The target is holo-[acyl-carrier-protein] synthase from the Bacteroidota/Chlorobiota group, an enzyme that attaches a phosphopantetheine arm to acyl carrier protein. The site is a mostly helical surface where basic side chains surround aromatic and aliphatic ones.

Target sequence: MSSVYGIGVDIEEVQRFEELTGKWGTRFEERMYTKMEIEYCRGKTSPAQHFAARFAAKEAFAKAIGTGWTGAFRWRDVEVRNDDAGKPHFILHNSLEEQFGQLNVHLSLSHTRAYVTAMVVIQNSGE

Starting binder, an 89-residue minibinder: GKVVENADEVLNEAFKLAGSDDPIEFAIALAEAIEEIAGLDVGVVEILSFDEEKEIVYIEATKGSYELPVSDKVNEEVREFLREHLGEQ

Predicted structure:
């Protein structure tokens, strides 16, 4: 069984994302999300819930690797996508892909109408 | 990186525009303030940090890398925000 590299959890209020997009519009979205993520979220019945979920996932990832959002962490370098079955997973870009692309990264999302939580577990490979 | 003109005014205005101590909102507001005051389109601010020893705010943005020197003309509340939320640690 591979050892745990790190773990992170985050919880977010959906209303925060309604307020951020209302105040900043696309400037908020373009800072935080890839074009693919924006397209996905905007196609949903409740875009703010899906933006919140992706934000929570990125925060949980940052906690799992120990940097937080303010380090050399580009929010758009941690992309959330859904597979054909609808299961979310990460696509890592640039230096994050180089550093962490060989690790097994697991993502789980849950939500209510008002809140979203994300949990990330990162496993060392082959150990 | 390129030094932003009128950096003190830009930093003070960005803090006012952000209206909170949220670093995410400050980064968005900073791009707006740079364009408004310095006439420079940096694109999207991706990485933002404050070197407290040198008193410089560093930006990595989609259109380049930039620097904002922090002088004694920057309001104390803004200096406190920079130290507490953007300081290197």
């Amino acid at each position: 069984m591979s050892s745990v590299y790190g773990i992170g959890v985050d919880i977010e209020e959906v209303q925060r994302f309604e307020e951020l997009t209302g105040k900043w519009g696309t400037r908020f979205e373009e800072r935080m999300y890839t074009k693919m993520e924006i397209e996905y979220c905007r196609g949903k019945t409740s875009p703010a819930q899906h933006f919140a979920a992706r934000f929570a996932a990125k925060e949980a990832f940052a906690k799992a690797i120990g940097t937080g959002w303010t380090g050399a962490f580009r929010w758009r370098d941690v992309e959330v996508r859904n597979d054909d079955a609808g299961k979310p997973h990460f696509i890592l870009h640039n230096s994050l892909e180089e550093q962490f692309g060989q690790l097994n990264v697991h993502l789980s999302l849950s939500h209510t109408r008002a809140y979203v939580t994300a949990m990330v577990v990162i496993q060392n490979s082959g150990e | 990186g390129k030094v932003v003109e009128n950096a003190d005014e830009v930093l003070n205005e960005a803090f006012k525009l952000a209206g909170s101590d949220d670093p995410i909102e400050f980064a968005i507001a900073l791009a707006e303030a740079i364009e408004e005051i310095a006439g420079l389109d940096v694109g999207v601010v991706e990485i933002l940090s404050f070197d407290e020893e040198k008193e410089i705010v560093y930006i990595e943005a989609t259109k380049g890398s930039y620097e904002l020197p922090v002088s004694d003309k920057v309001n104390e509340e803004v200096r406190e925000f920079l130290r507490e939320h953007l300081g290197e640690q």

The binder's second helix lies against the target's Leu20, Trp24, Phe28, Met32 and Phe55, while its first strand meets the target's Arg74 and Arg76. All structures and binding effects here are computed predictions, not measurements. Each variant is built on the current lead, initially the starting binder, and compared with it.

## Positions 23 and 28

Following p.Pro23Leu and p.Ile28Val, both in helix 2, predicted affinity drops sharply, and no reliable pose emerges. Pro23 has no lasting target contact, but Ile28 rests on the target's Trp24, Arg27 and Phe28. Valine may underfill that space, or losing proline may disturb the helix.

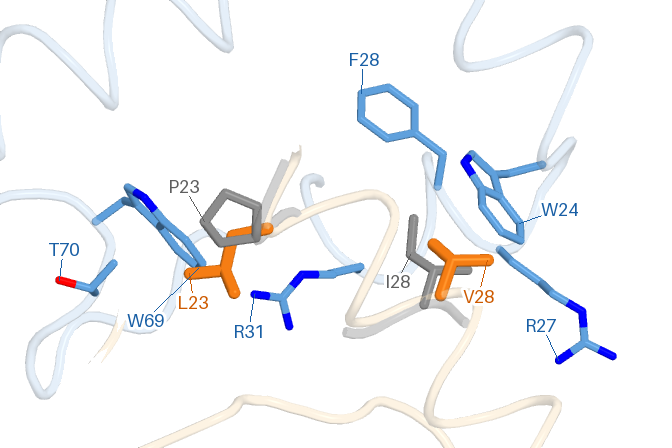
p.Ile28Val and p.Pro23Leu overlaid on the lead's pose near target Trp24, Arg27 and Phe28, with old side chains gray, new ones orange and target residues blue. Throughout, dashed lines are the polar contacts of just the one model drawn; the discussion ignores those that don't recur across predictions.

## Position 17

The predicted effect of p.Leu17Val is that binding gets neither stronger nor weaker. In helix 1, leucine only grazes the target's Lys23 and Trp24, while valine settles against Trp24. This edge position seems to accept either, and the lead stays.

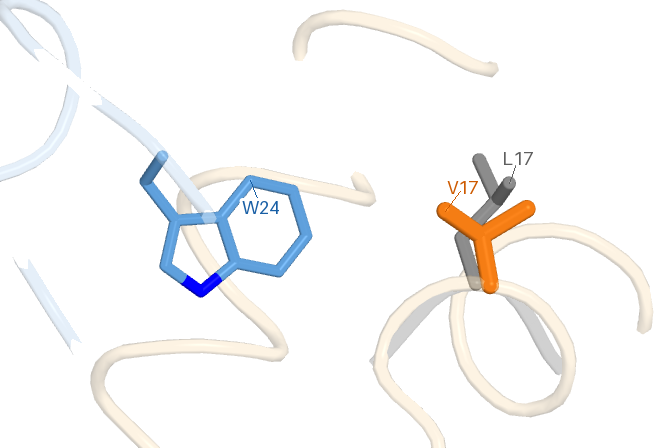
p.Leu17Val beside target Trp24.

## Positions 28 and 47

Our model estimates that p.Ile28Phe with p.Ile47Glu greatly diminishes binding, leaving the placement uncertain. Ile28 gains bulk in the helical contact, while Ile47, which lies against the target's Ala72 and Arg74 from strand 1, becomes charged. Either could be responsible.

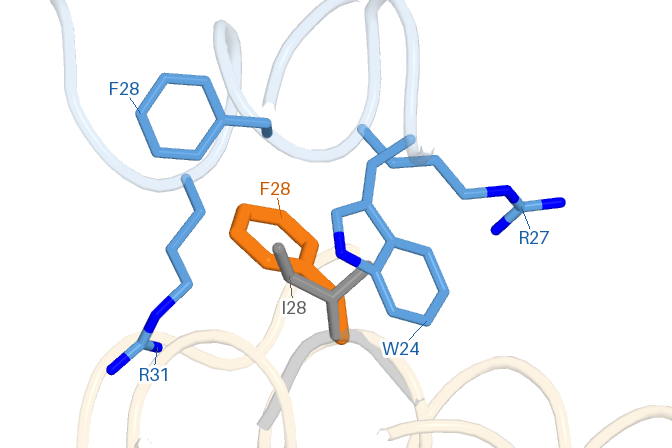
p.Ile28Phe overlaid on the lead's pose among target Trp24, Arg27, Phe28 and Arg31.

## Positions 32, 44 and 46

By the model's reckoning, the p.Glu32Tyr, p.Val44Ile and p.Glu46Leu variant is a much weaker binder, with no dependable pose. It removes the acids that pair with the target's Arg27 (Glu32) and its Arg74 and Arg76 (Glu46). It also enlarges a loop residue touching target Glu30 and Arg31. Lost charge pairing is one plausible cause.

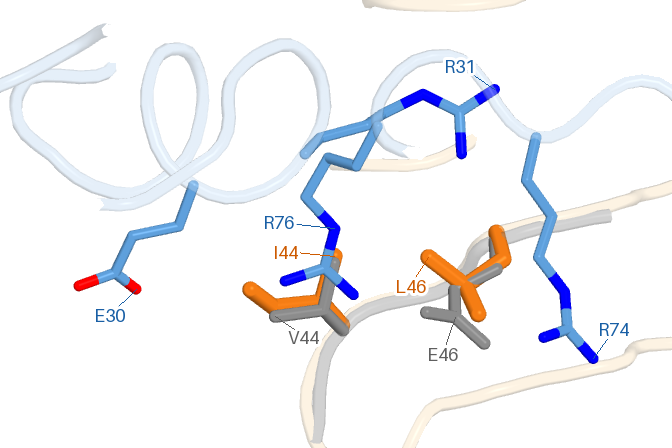
p.Glu46Leu and p.Val44Ile overlaid on the lead's pose near target Glu30, Arg31, Arg74 and Arg76.

## Positions 17, 25 and 29

With p.Leu17Glu, p.Glu25Trp and p.Ala29Met, predicted affinity decreases. In helix 2, Trp25 gives up glutamate's bonds to the target's Lys23 and Trp24 and nestles among its Phe17, Leu20, Phe28 and Phe55. Glu17 takes over the Lys23 salt bridge, and Met29 reaches target Leu20.

The pose shifts, however. The binder's Asp22 loses its salt bridge to target Arg16 and lands near the like-charged Glu59, which may outweigh the new packing.

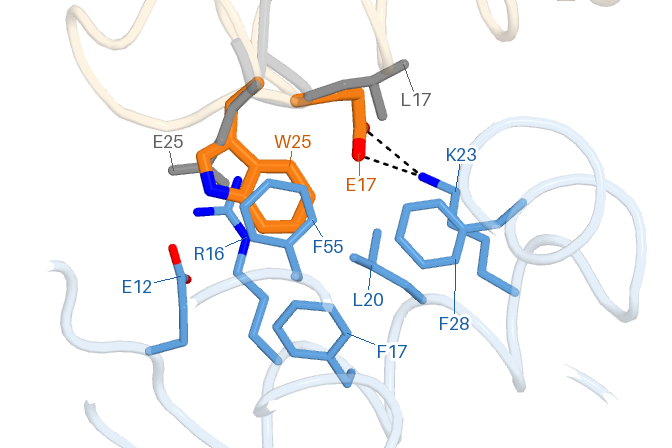
p.Glu25Trp and p.Leu17Glu near target Phe17, Leu20, Lys23 and Phe28, with the old binder overlaid on the new pose.

## Positions 24, 28 and 46

Together, p.Ile24Asn, p.Ile28Phe and p.Glu46Asp are expected to leave binding about the same, so none is kept. In helix 2, Asn24 trades packing against the target's Phe28 and Phe55 for hydrogen bonds to its Arg31 and Trp75. Phe28 of the binder retains isoleucine's partners and adds target Arg31. Asp46 keeps the salt bridge to target Arg76 but not Arg74. Gains and losses may cancel, and phenylalanine can evidently fit in this company.

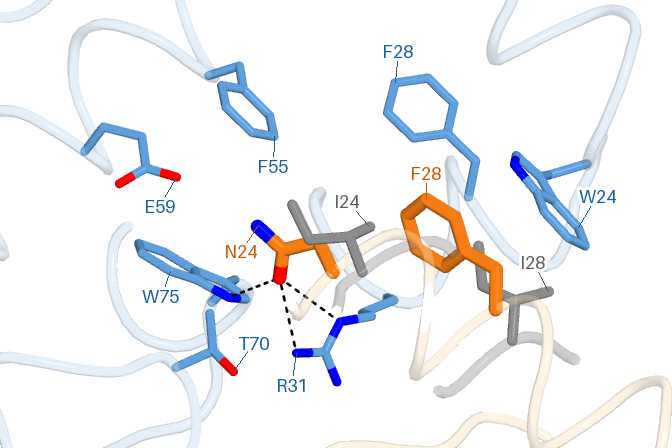
p.Ile24Asn and p.Ile28Phe near target Trp24, Phe28, Arg31, Phe55 and Trp75.

## Position 32

Our model estimates that p.Glu32Tyr alone barely changes binding, and the lead stands. Tyrosine still lies against the target's Trp24 and Arg27, with a hydrogen bond replacing the Arg27 salt bridge. That charge pair looks dispensable, pointing suspicion for the earlier triple swap toward positions 44 and 46.

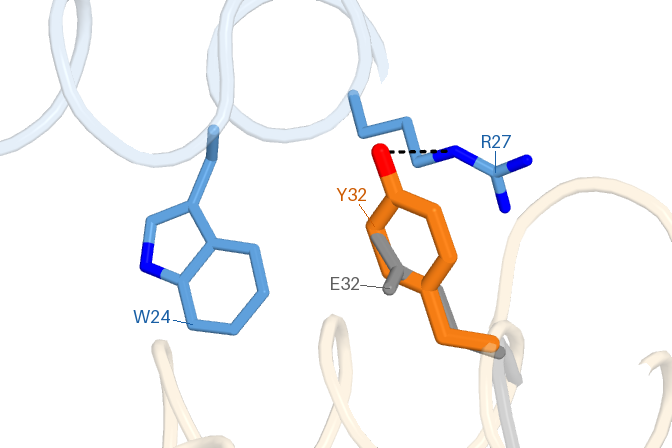
p.Glu32Tyr beside target Trp24 and Arg27.

## Position 25

By the model's reckoning, p.Glu25Asp makes a weaker binder than the current lead. Aspartate still touches and hydrogen-bonds to the target's Trp24, but loses the Lys23 salt bridge and the Leu20 contact. The charge is unchanged, so glutamate's extra reach probably matters.

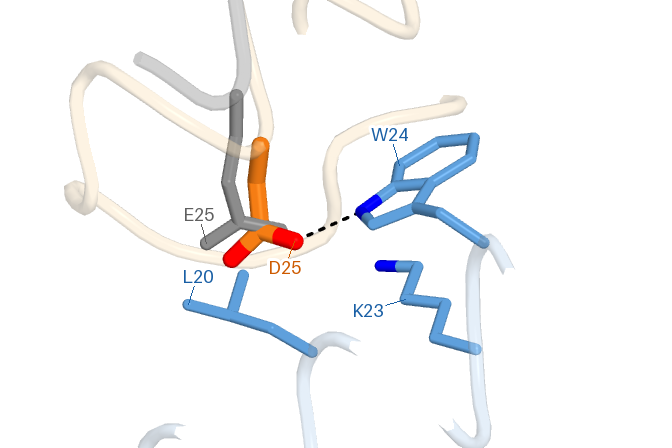
p.Glu25Asp near target Leu20, Lys23 and Trp24.

## Positions 17 and 18

After p.Leu17Phe and p.Ala18Leu, predicted affinity falls steeply, and the binder finds no convincing pose. Ala18, in helix 1, hydrogen-bonds to the target's Lys23 through its backbone. Larger side chains here may crowd that close approach or the binder's own fold.

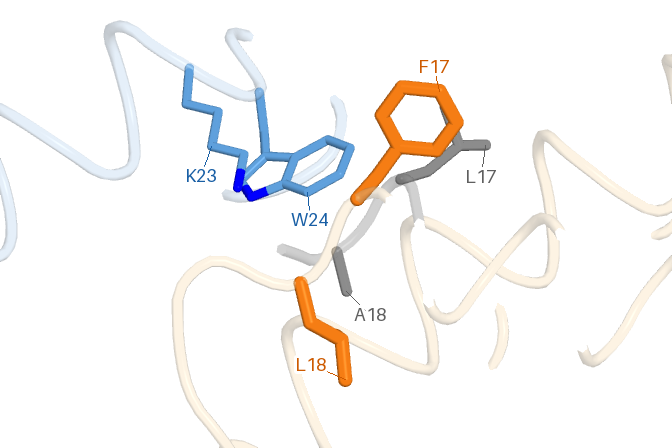
p.Leu17Phe and p.Ala18Leu overlaid on the lead's pose near target Lys23 and Trp24.

## Positions 18 and 46

The predicted effect of p.Ala18Val with p.Glu46Phe is that binding gets far weaker, and no trustworthy pose appears. Ala18 grows again, and phenylalanine cannot form Glu46's salt bridges to the target's Arg74 and Arg76. The two effects cannot be separated.

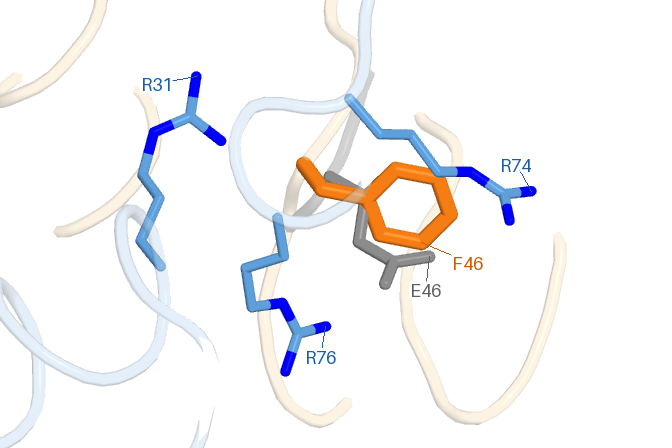
p.Glu46Phe overlaid on the lead's pose near target Arg31, Arg74 and Arg76.

## Position 47

Our model estimates that p.Ile47Gly diminishes binding. Isoleucine leans on the target's Ala72 and Arg74, whereas glycine holds no lasting contact. Arginine's long stem offers a nonpolar surface, and leaving it uncovered probably contributes to the predicted loss. Glycine may also loosen the strand.

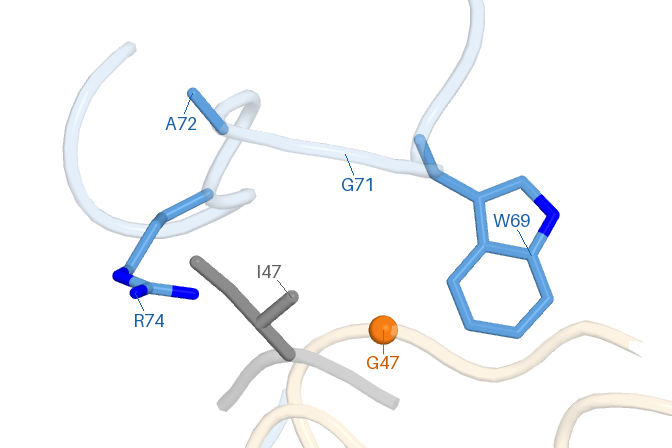
p.Ile47Gly near target Ala72 and Arg74.

## Positions 17, 23 and 46

By the model's reckoning, p.Leu17Met, p.Pro23Ser and p.Glu46Val give a far weaker binder whose pose is unresolved. Leu17 and Pro23 offer little direct contact, while Glu46 pairs with target arginines. Losing that acid is again a suspect, though so is losing the proline.

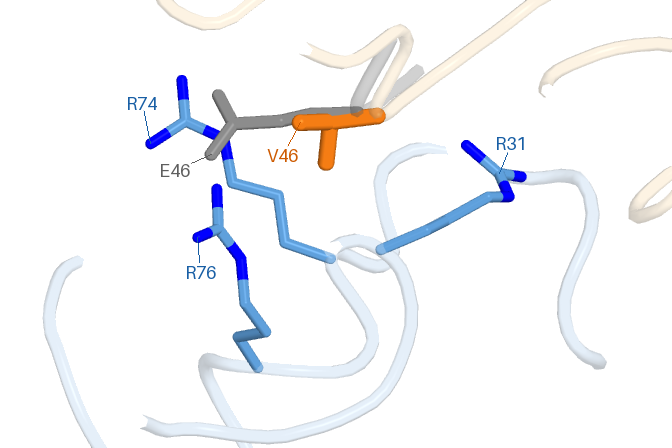
p.Glu46Val overlaid on the lead's pose near target Arg31, Arg74 and Arg76.

## Position 51

Following p.Asp51Asn, predicted affinity increases, and this variant becomes the current lead. Neither side chain at this strand 1 position keeps contact with the target, so local contacts do not explain the gain. Elsewhere, the binder's Ile24 reaches target Trp75, Ala29 meets target Trp24, and Glu35 forms a salt bridge with target Arg27.

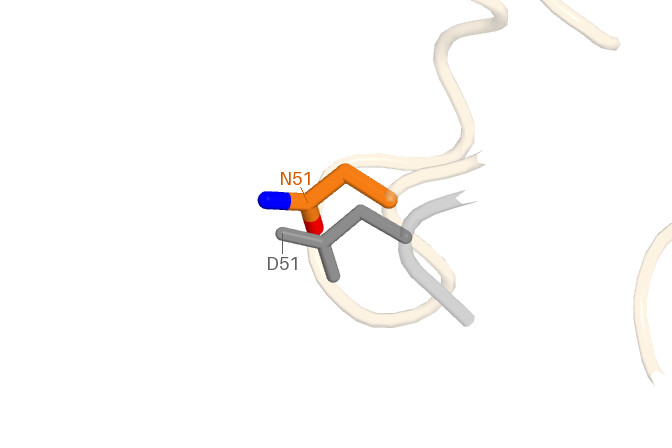
p.Asp51Asn, with no target residue close enough to draw.

## Position 22

The expected effect of p.Asp22Glu is that binding gets weaker. Both acids form a salt bridge from this loop to the target's Arg16, so the contacts leave the loss unexplained. Aspartate may better organize the turn into helix 2.

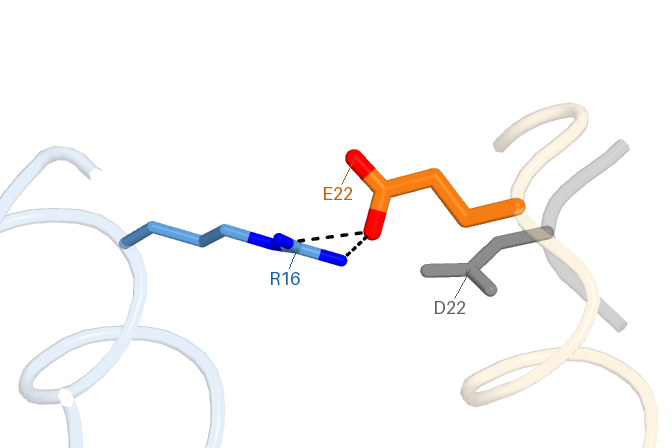
p.Asp22Glu beside target Arg16.

## Positions 32 and 46

Our model estimates that p.Glu32Val with p.Glu46Asp boosts binding, and both carry forward. Val32 still touches the target's Arg27 but gives up the salt bridge and the Trp24 contact. Asp46 still rests on target Arg74 and pairs with Arg76, losing the Arg74 salt bridge and a backbone hydrogen bond to Arg31. These losses do not account for a gain, and neither swap can take sole credit.

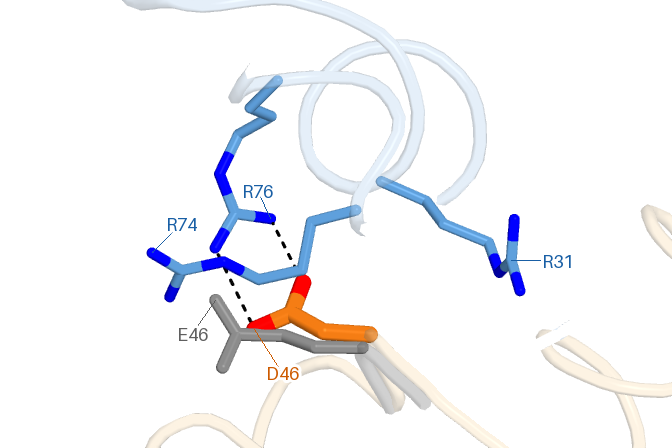
p.Glu46Asp near target Arg31, Arg74 and Arg76.

## Positions 18 and 44

By the model's reckoning, the p.Ala18Trp and p.Val44Tyr variant binds much more weakly than the current lead, and cannot be placed reliably. Large rings replace small residues beside the target's Lys23 (Ala18) and its Glu30 and Arg31 (Val44). Crowding at either spot is plausible.

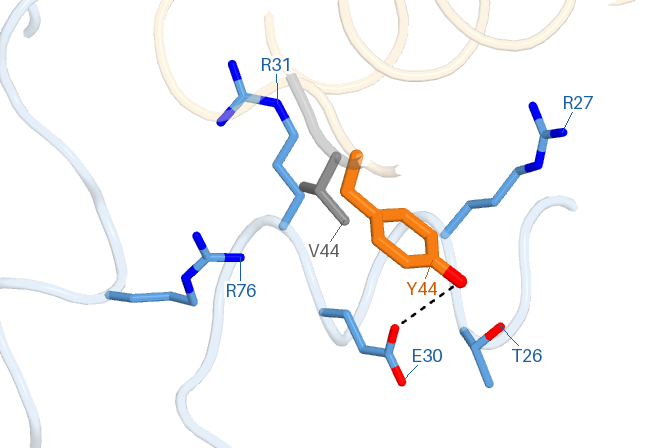
p.Val44Tyr overlaid on the lead's pose near target Arg27, Glu30 and Arg31.

## Positions 13, 27 and 50

With p.Glu13Lys, p.Ala27Ser and p.Phe50Tyr, predicted affinity increases, and all are kept. In helix 2, Ser27 preserves alanine's packing against the target's Arg31 and adds a hydrogen bond to it, while the binder's Ile24 slips off target Phe28. Positions 13 and 50 make no sustained target contact before or after. The new hydrogen bond is an attractive explanation, but no variant isolates it.

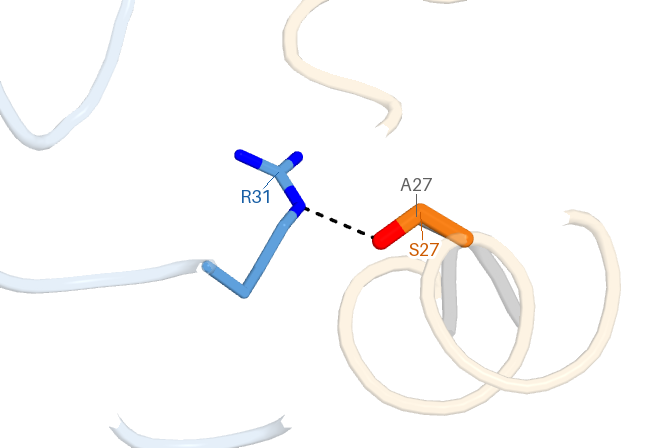
p.Ala27Ser beside target Arg31.

## What this target wants

The best design combines p.Glu13Lys, p.Ala27Ser, p.Glu32Val, p.Glu46Asp, p.Phe50Tyr and p.Asp51Asn. It has a confidently modelled interface and is predicted to bind far better than the starting binder.

Final binder: GKVVENADEVLNKAFKLAGSDDPIEFSIALAVAIEEIAGLDVGVVDILSYNEEKEIVYIEATKGSYELPVSDKVNEEVREFLREHLGEQ

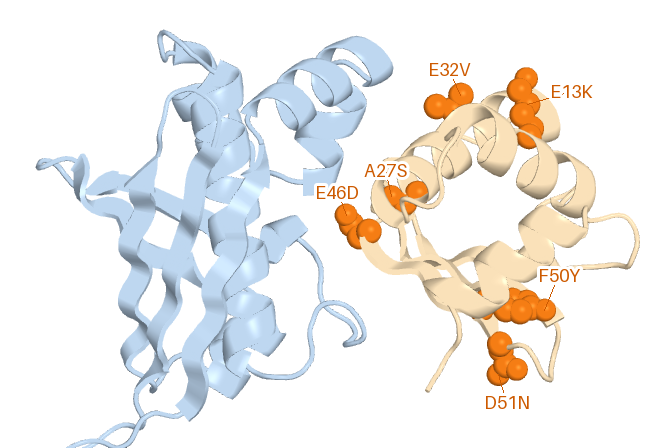
The final complex, with the target pale blue, the binder pale orange and side chains that differ from the start as orange spheres.

The predictions favor a largely nonpolar face on helix 2, with Ile24 against the target's Met32, Phe55 and Trp75, and Ile28 against its Trp24 and Phe28. Ser27 offers target Arg31 a small hydrogen-bonding partner, and Ile47 covers target Arg74.

They also favor well-placed acids around this core: Asp22 for target Arg16, the longer Glu25 for Lys23, Glu35 for Arg27, and an acid at 46 for Arg76. Position 32 needs no charge.

The clearest changes to avoid are lengthening Asp22, shortening Glu25 and stripping Ile47 of its side chain, each predicted to weaken binding on its own. Enlarging Ala18 or Val44, replacing Pro23 and making position 46 nonpolar all accompany large predicted losses, but only alongside other swaps, so those warnings are less certain.